The target was a BON domain-containing protein from an unclassified Algibacter, possibly just one domain of it: MKTDCQIKQDILDELVFQPNIEENQIGVVVEDGVVMLTGVVDDFSIKVAAKKAVRKVKGVRAVAEDIEIKYGTDYQKTDLEIAKAIVYAFKENTAIPETKIEIEVSDGWVNLSGEVTFPYEKEAAKKATEIILGVKGINNAIVIKPTVNPETIKGKSNLLELEEK

The starting binder was a nanobody: QVQLQESGGGLVQPGGSLRLSCIASGRTSSLDVMGWFRQVPGKERTFVSGIFLDYRVKYYVNSVKGRFTISRDRAKNTVYLQMNSLKPEDTAVYYCAALDFAIDRYYWGQGTQVTVSS

A model of the two together, with the target as the first chain:
């Protein structure tokens, strides 16, 4: 059973291996298995990477974050520039069905919505957006709508099970 | 060149609604974005909302998010701004704008007055 001190050290060790995180940017507090991340970073993707690193550590019950994103004045982008970058990123990624996804940008906050067929499409849209300079946060409201009814899938899954054999 | 014609401004009470229209004419095939700016007398013109003409991308200044909706009619080269839950601070002259990325050129309409008064 890990103590809070052991959990904290494991988190700090995991953060050191993240390629985009300078270890002194992120503060870590652990209390009863609940992790609080603090700090100021200059890119939303660093915030995302920190959260993923914490989730790799066994013994973490929950993650609360108080990580502020402050872009330097030289790297601040308008919402138009953020929107342009997202359009280019979506066009270049064949996993993203760009025509099915609606994008709204406001004050660096990006809302993704629409309907896609597969979970990897929703995840690809989020990943492509979170690396865009100037993004402060993402609301991923994309809905996954399979092309077949679950009742219909039951009939076809019998055929797939036969093929396994 | 490109000409922009706004319409739909007027006087409304707080909480009311207006819909602005902007029709683009001329060499409109090169336009990438259309949108709206607003100007209060004595202050600089400020951004309100924009929409990409070839993509499903919209953007808004934070103070209007959730109250204003930008939309377009591709066939008519027309962009709309549906303004709901209007506040006195929304009072301004609203200007339609269009942007051609290739030549970095903004085009402007003549403006339409929106007045929200209790």

Numbering runs sequentially along each chain, not by an antibody scheme. The site paired a target helix, bearing Asp79, Leu80, Ala83, Lys84, Val87 and Lys91, with a strand running through Glu102, Ile103 and Val105. The binder's CDR2 lay along that strand, backbone to backbone, while side chains from CDR2 and CDR3 met the helix. Every structure and outcome here was computed, not measured.

Following Arg56→Val, in the first trial, the binder was predicted to bind far less tightly. Its arginine had formed a salt bridge with the target's Glu102, which valine cannot do. No reliable complex emerged, so the cause remained uncertain, and the starting design stayed as the template.

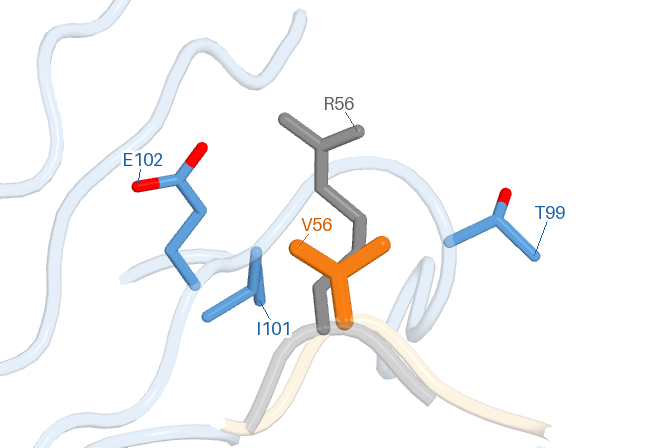
Arg56→Val near the target's Thr99, Ile101 and Glu102, with the old side chain gray, the new one orange and target residues blue. In every panel, a dashed line is a polar contact in that particular model; the discussion ignores those that don't recur across predictions.

With Phe52→Leu/Tyr106→Phe, the binder was expected to bind far worse. Its Phe52 had rested on the target's Leu80, Ala83, Lys84 and Val87, while its Tyr106, in CDR3, only grazed Leu80. The pair could not be placed with confidence, and neither change could be blamed alone.

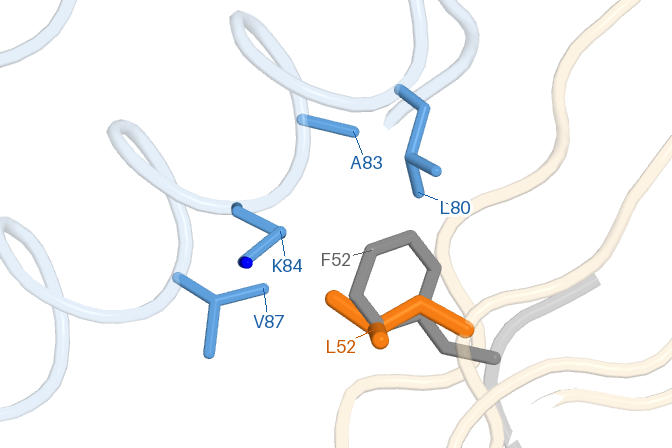
Phe52→Leu, laid onto the template's pose, with target Leu80, Ala83, Lys84 and Val87.

Predicted affinity after Phe52→Trp turned out far lower, again without a trustworthy complex. Tryptophan keeps the aromatic character, but its double ring may have been too bulky for that patch of helix.

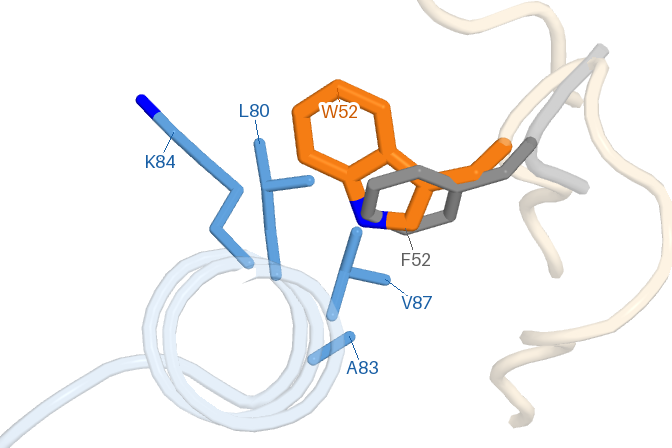
Phe52→Trp, laid onto the template's pose, beside target Leu80, Ala83, Lys84 and Val87.

Following Phe101→Glu, modelled binding was far weaker. This CDR3 ring had covered the target's Leu80 and Lys84. Glutamate could in principle pair with the lysine, but no convincing arrangement appeared, perhaps because Leu80 lost a nonpolar partner.

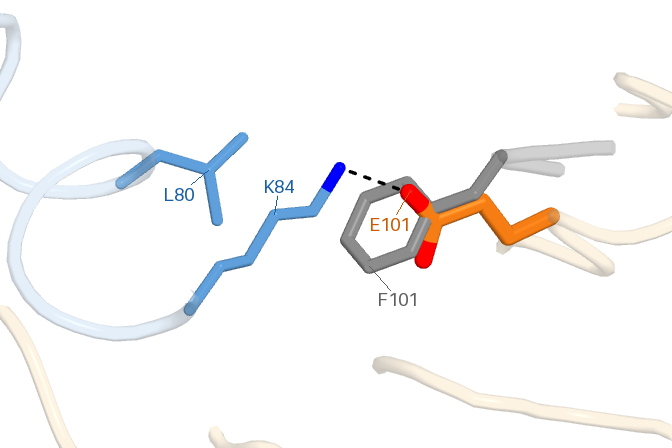
Phe101→Glu with target Leu80 and Lys84.

With Tyr55→Met/Lys58→Arg, the binder was predicted to bind better. Tyrosine had touched the target's Val87 and hydrogen-bonded to Lys91. Flexible methionine gave up that bond but spread across Val87, Phe90, Lys91 and Glu98, and the binder's Asp54 gained a salt bridge to Lys91. Arg58 kept the backbone bonds to target Ile103 and Val105 and added a salt bridge to Glu102. The pair shared the credit and entered the template together.

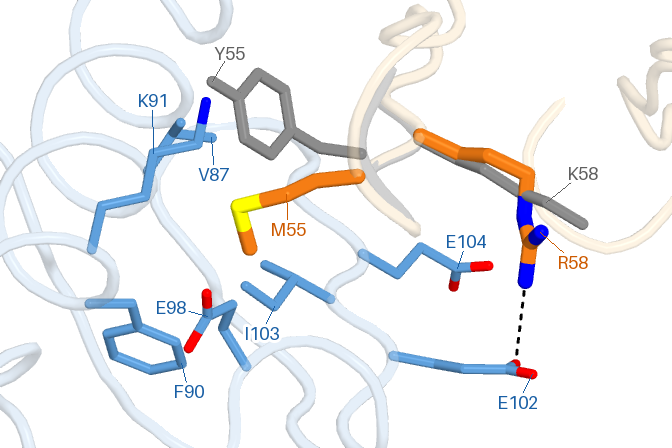
Tyr55→Met/Lys58→Arg with target Val87, Phe90, Lys91, Glu98 and Glu102.

Computed affinity after Val33→Tyr came out far lower. The small CDR1 valine had only brushed the target's Leu80. A large ring may have crowded this template, though there was no dependable structure to confirm it.

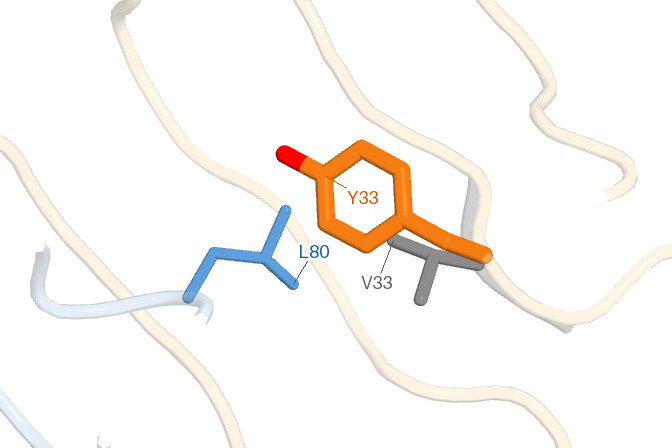
Val33→Tyr, laid onto the template's pose, near target Leu80.

Following Tyr59→Leu, the binder was expected to bind more tightly. Leucine met the same target residues as tyrosine, Asp79, Leu80 and Val105, while the binder's Val57 lost touch with Val87. The contacts did not explain the gain, though a compact nonpolar side chain may simply have fitted better between helix and strand. Leu59 was carried forward.

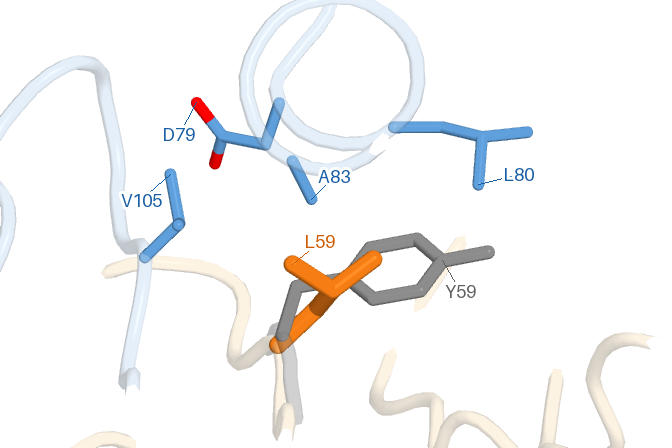
Tyr59→Leu among target Asp79, Leu80, Ala83 and Val105.

When Arg56→Val was made on this template, predicted binding was better. Valine gave up the salt bridge to the target's Glu102 and a hydrogen bond to the Thr99 backbone, but still leaned on Glu102 and kept the backbone bond to Ile103. Valine favors extended strands, which may have helped. The same change had fared far worse before Met55, Arg58 and Leu59 arrived, so its value evidently depended on its surroundings. Val56 joined the template.

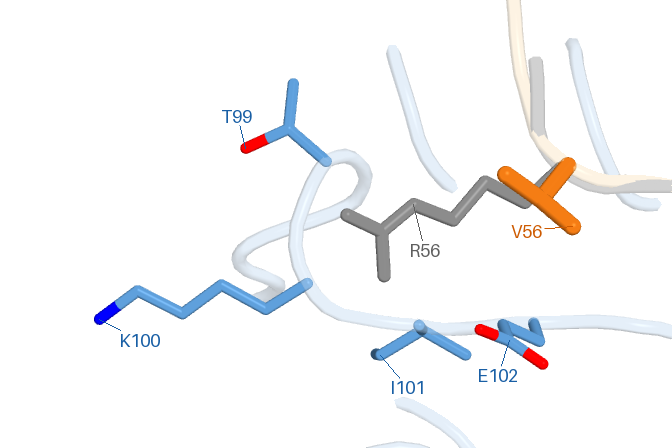
Arg56→Val beside target Thr99, Lys100, Ile101 and Glu102.

Modelled affinity after Arg58→His was essentially unchanged. Histidine lost the salt bridge to the target's Glu102 but preserved the backbone bonds to Ile103 and Val105, and the binder's Val33 and Leu99 settled against Leu80. The bridge seemed dispensable, or else was offset by that packing. The template kept arginine.

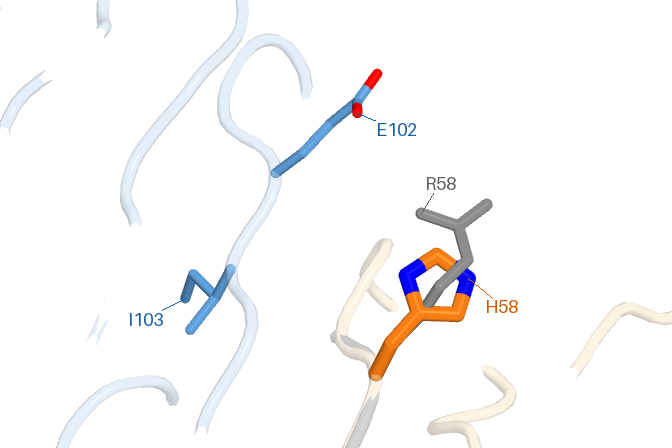
Arg58→His with target Glu102 and Ile103.

Following Met55→Arg, the binder was predicted to bind less tightly. Arginine still touched the target's Val87 and formed a salt bridge with Glu98, but it brought positive charge close to Lys91, and the binder's Asp54 lost its bridge to that lysine. The new pairing apparently did not cover those costs.

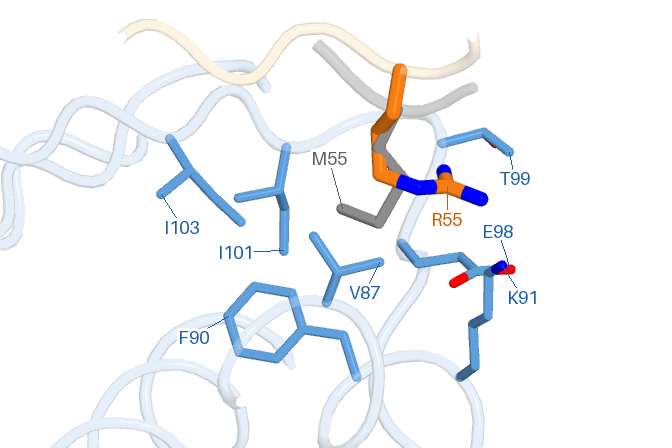
Met55→Arg with target Val87, Phe90, Lys91 and Glu98.

With Leu59→Pro, the binder was expected to bind far worse. Proline kept the target's Asp79 and Leu80 but traded Val105 for Ala83. Several contacts appeared elsewhere, while the binder's Phe101 came off Leu80. Proline's rigid backbone probably suited this spot poorly, since both its neighbors hydrogen-bonded to the target strand.

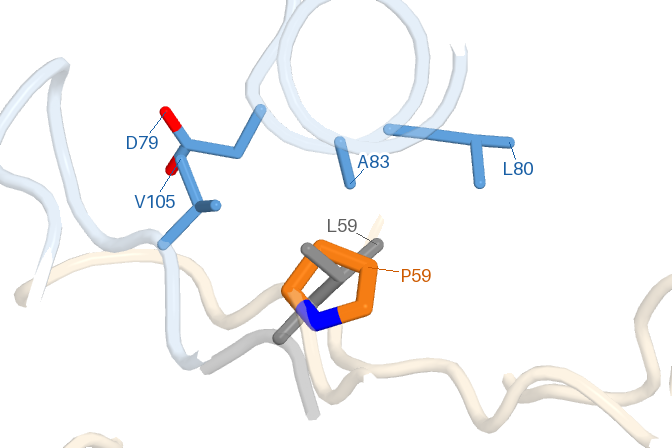
Leu59→Pro among target Asp79, Leu80, Ala83 and Val105.

Predicted affinity after Val33→Tyr, now on the template with Val56 and Leu59, turned out higher. Where valine had hardly reached the target's Leu80, the ring lay against it. Leu59 also touched Leu80, so the earlier shrinking of that residue may have made room, though Val56 could have contributed too. Tyr33 was kept.

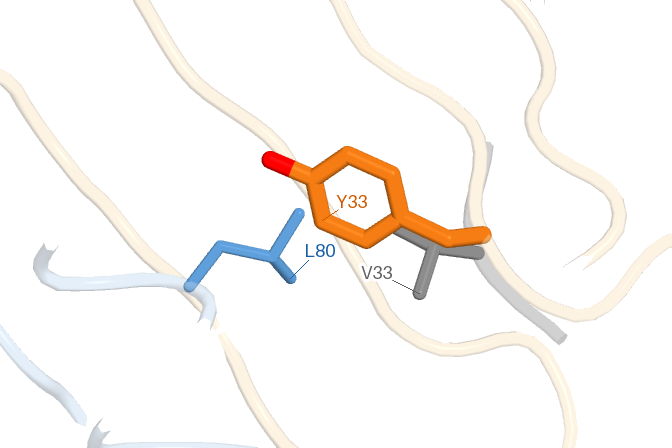
Val33→Tyr with target Leu80.

Following Arg58→Lys, modelled binding was about as tight as the template's. Lysine made the same salt bridge to the target's Glu102 and the same backbone bonds. Together with the histidine result, this suggested that the backbone mattered more here than the side chain. Arginine stayed.

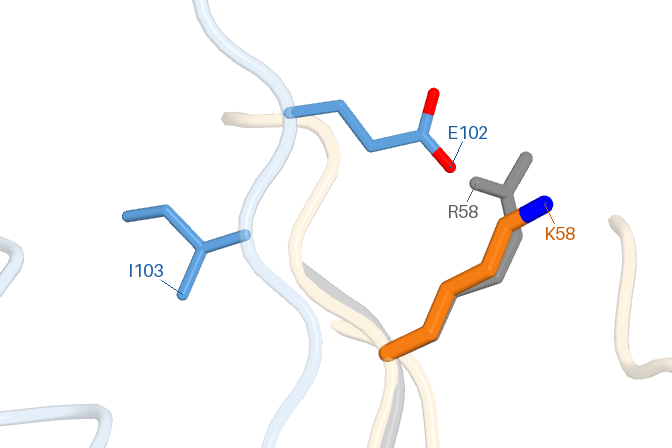
Arg58→Lys with target Glu102 and Ile103.

With Met55→Tyr, the binder was predicted to bind worse. Tyrosine regained its hydrogen bond to the target's Lys91 but no longer reached Glu98, and the salt bridges from the binder's Asp54 and Arg58 both disappeared. This reversal pointed to methionine as the likely source of the earlier paired gain.

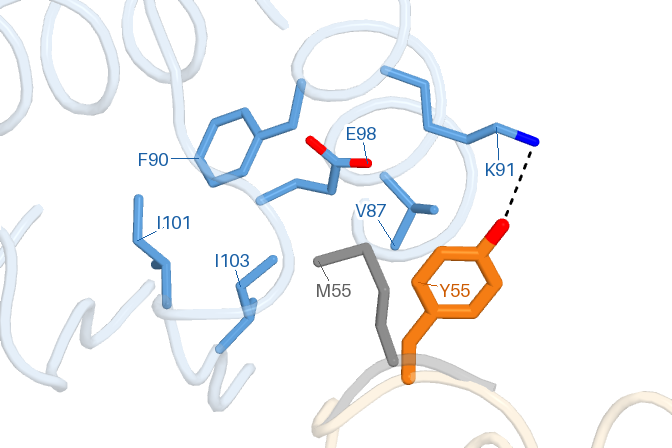
Met55→Tyr with target Val87, Phe90, Lys91 and Glu98.

Computed affinity after Phe52→Leu, this time alone, was lower. Phenylalanine had sat firmly on the helix, whereas leucine only skimmed the target's Leu80, Ala83 and Val87 and missed Lys84. With leucine seemingly too small and tryptophan too large, phenylalanine remained.

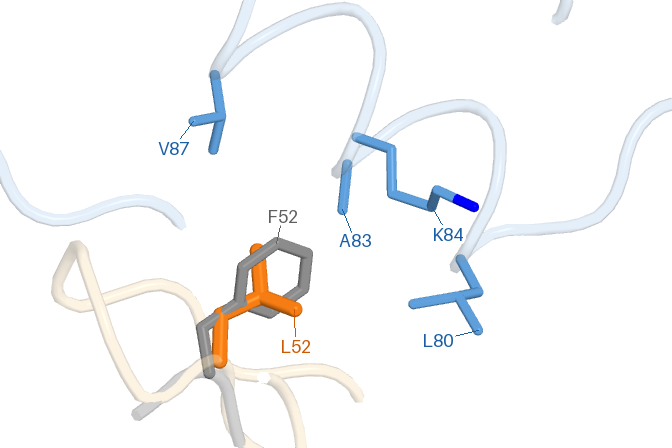
Phe52→Leu beside target Leu80, Ala83, Lys84 and Val87.

Following Val57→Met, the binder was expected to bind less tightly. Valine had rested on the target's Ile103. Methionine additionally reached Ala83 and Ile86, but the binder's Met55 lost contact with Lys91. The longer chain may have nudged the loop out of position.

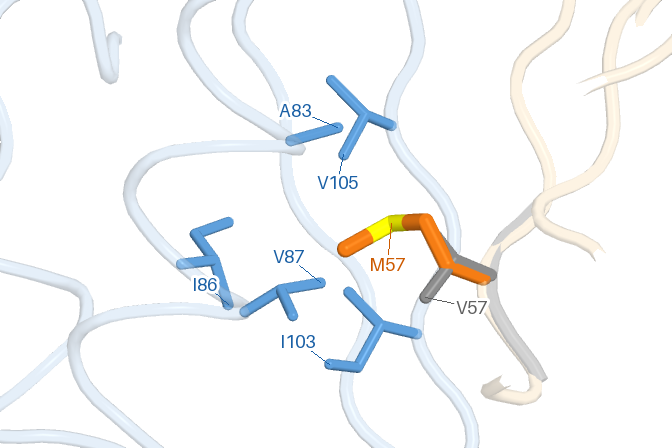
Val57→Met with target Ala83, Ile86 and Ile103.

With Phe101→Asp, predicted binding was worse. Aspartate formed a salt bridge with the target's Lys84 but gave up the ring's packing against both that lysine and Leu80. As with glutamate, charge seemed a poor substitute for nonpolar cover.

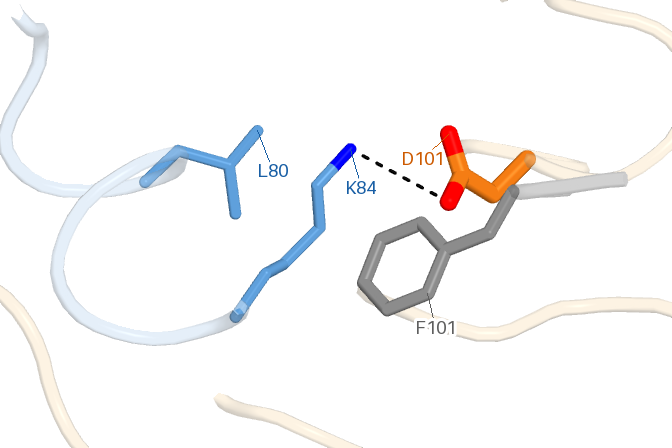
Phe101→Asp with target Leu80 and Lys84.

Modelled affinity after Leu59→Glu came out far lower. In this template, leucine nestled against the target's Asp79, Leu80 and Ala83. No credible complex formed, plausibly because glutamate would put a negative charge beside Asp79 in otherwise nonpolar surroundings.

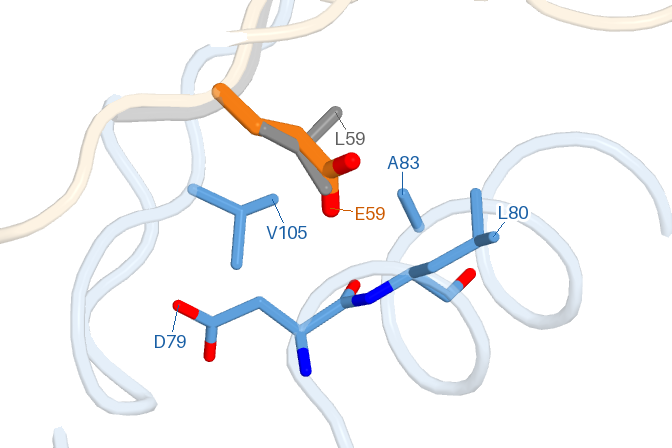
Leu59→Glu, laid onto the template's pose, among target Asp79, Leu80, Ala83 and Val105.

The best design overall therefore carried Val33→Tyr/Tyr55→Met/Arg56→Val/Lys58→Arg/Tyr59→Leu. It was predicted to bind far better than the start, with a confidently modelled interface, and its sequence was: QVQLQESGGGLVQPGGSLRLSCIASGRTSSLDYMGWFRQVPGKERTFVSGIFLDMVVRLYVNSVKGRFTISRDRAKNTVYLQMNSLKPEDTAVYYCAALDFAIDRYYWGQGTQVTVSS

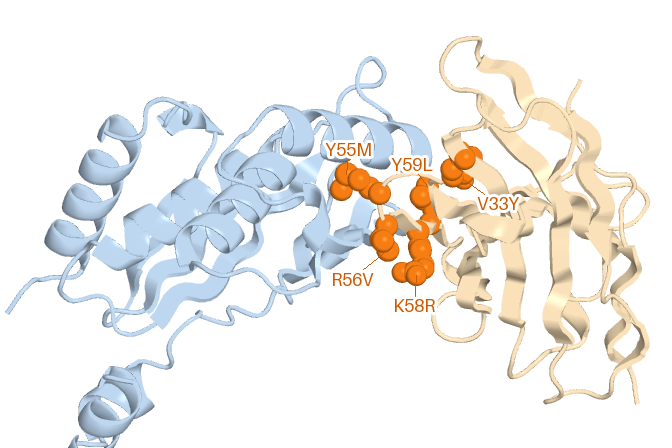
The final complex, with the target pale blue, the binder pale orange and the side chains that differ from the start as orange spheres.

So what did this target want? The predictions favored a CDR2 strand, continuing into framework Tyr60, that hydrogen-bonded backbone to backbone with the target's Ile103 and Val105. Along it, the binder did best with valine at 56 and 57 and leucine at 59, while 58 accepted arginine, lysine or histidine. On the helix, the predictions favored nonpolar cover around the target's Leu80, from the binder's Phe52, Phe101 and Tyr33. Near the target's Val87 and Lys91, they favored a flexible, uncharged Met55, with Asp54 pairing to the lysine. Val56 and Tyr33 helped only once other changes were in place.

The predictions disfavored resizing the binder's Phe52, lengthening Val57, tyrosine or arginine at 55, proline or glutamate at 59, and acidic residues at 101. A new salt bridge was generally not worth the packing it displaced.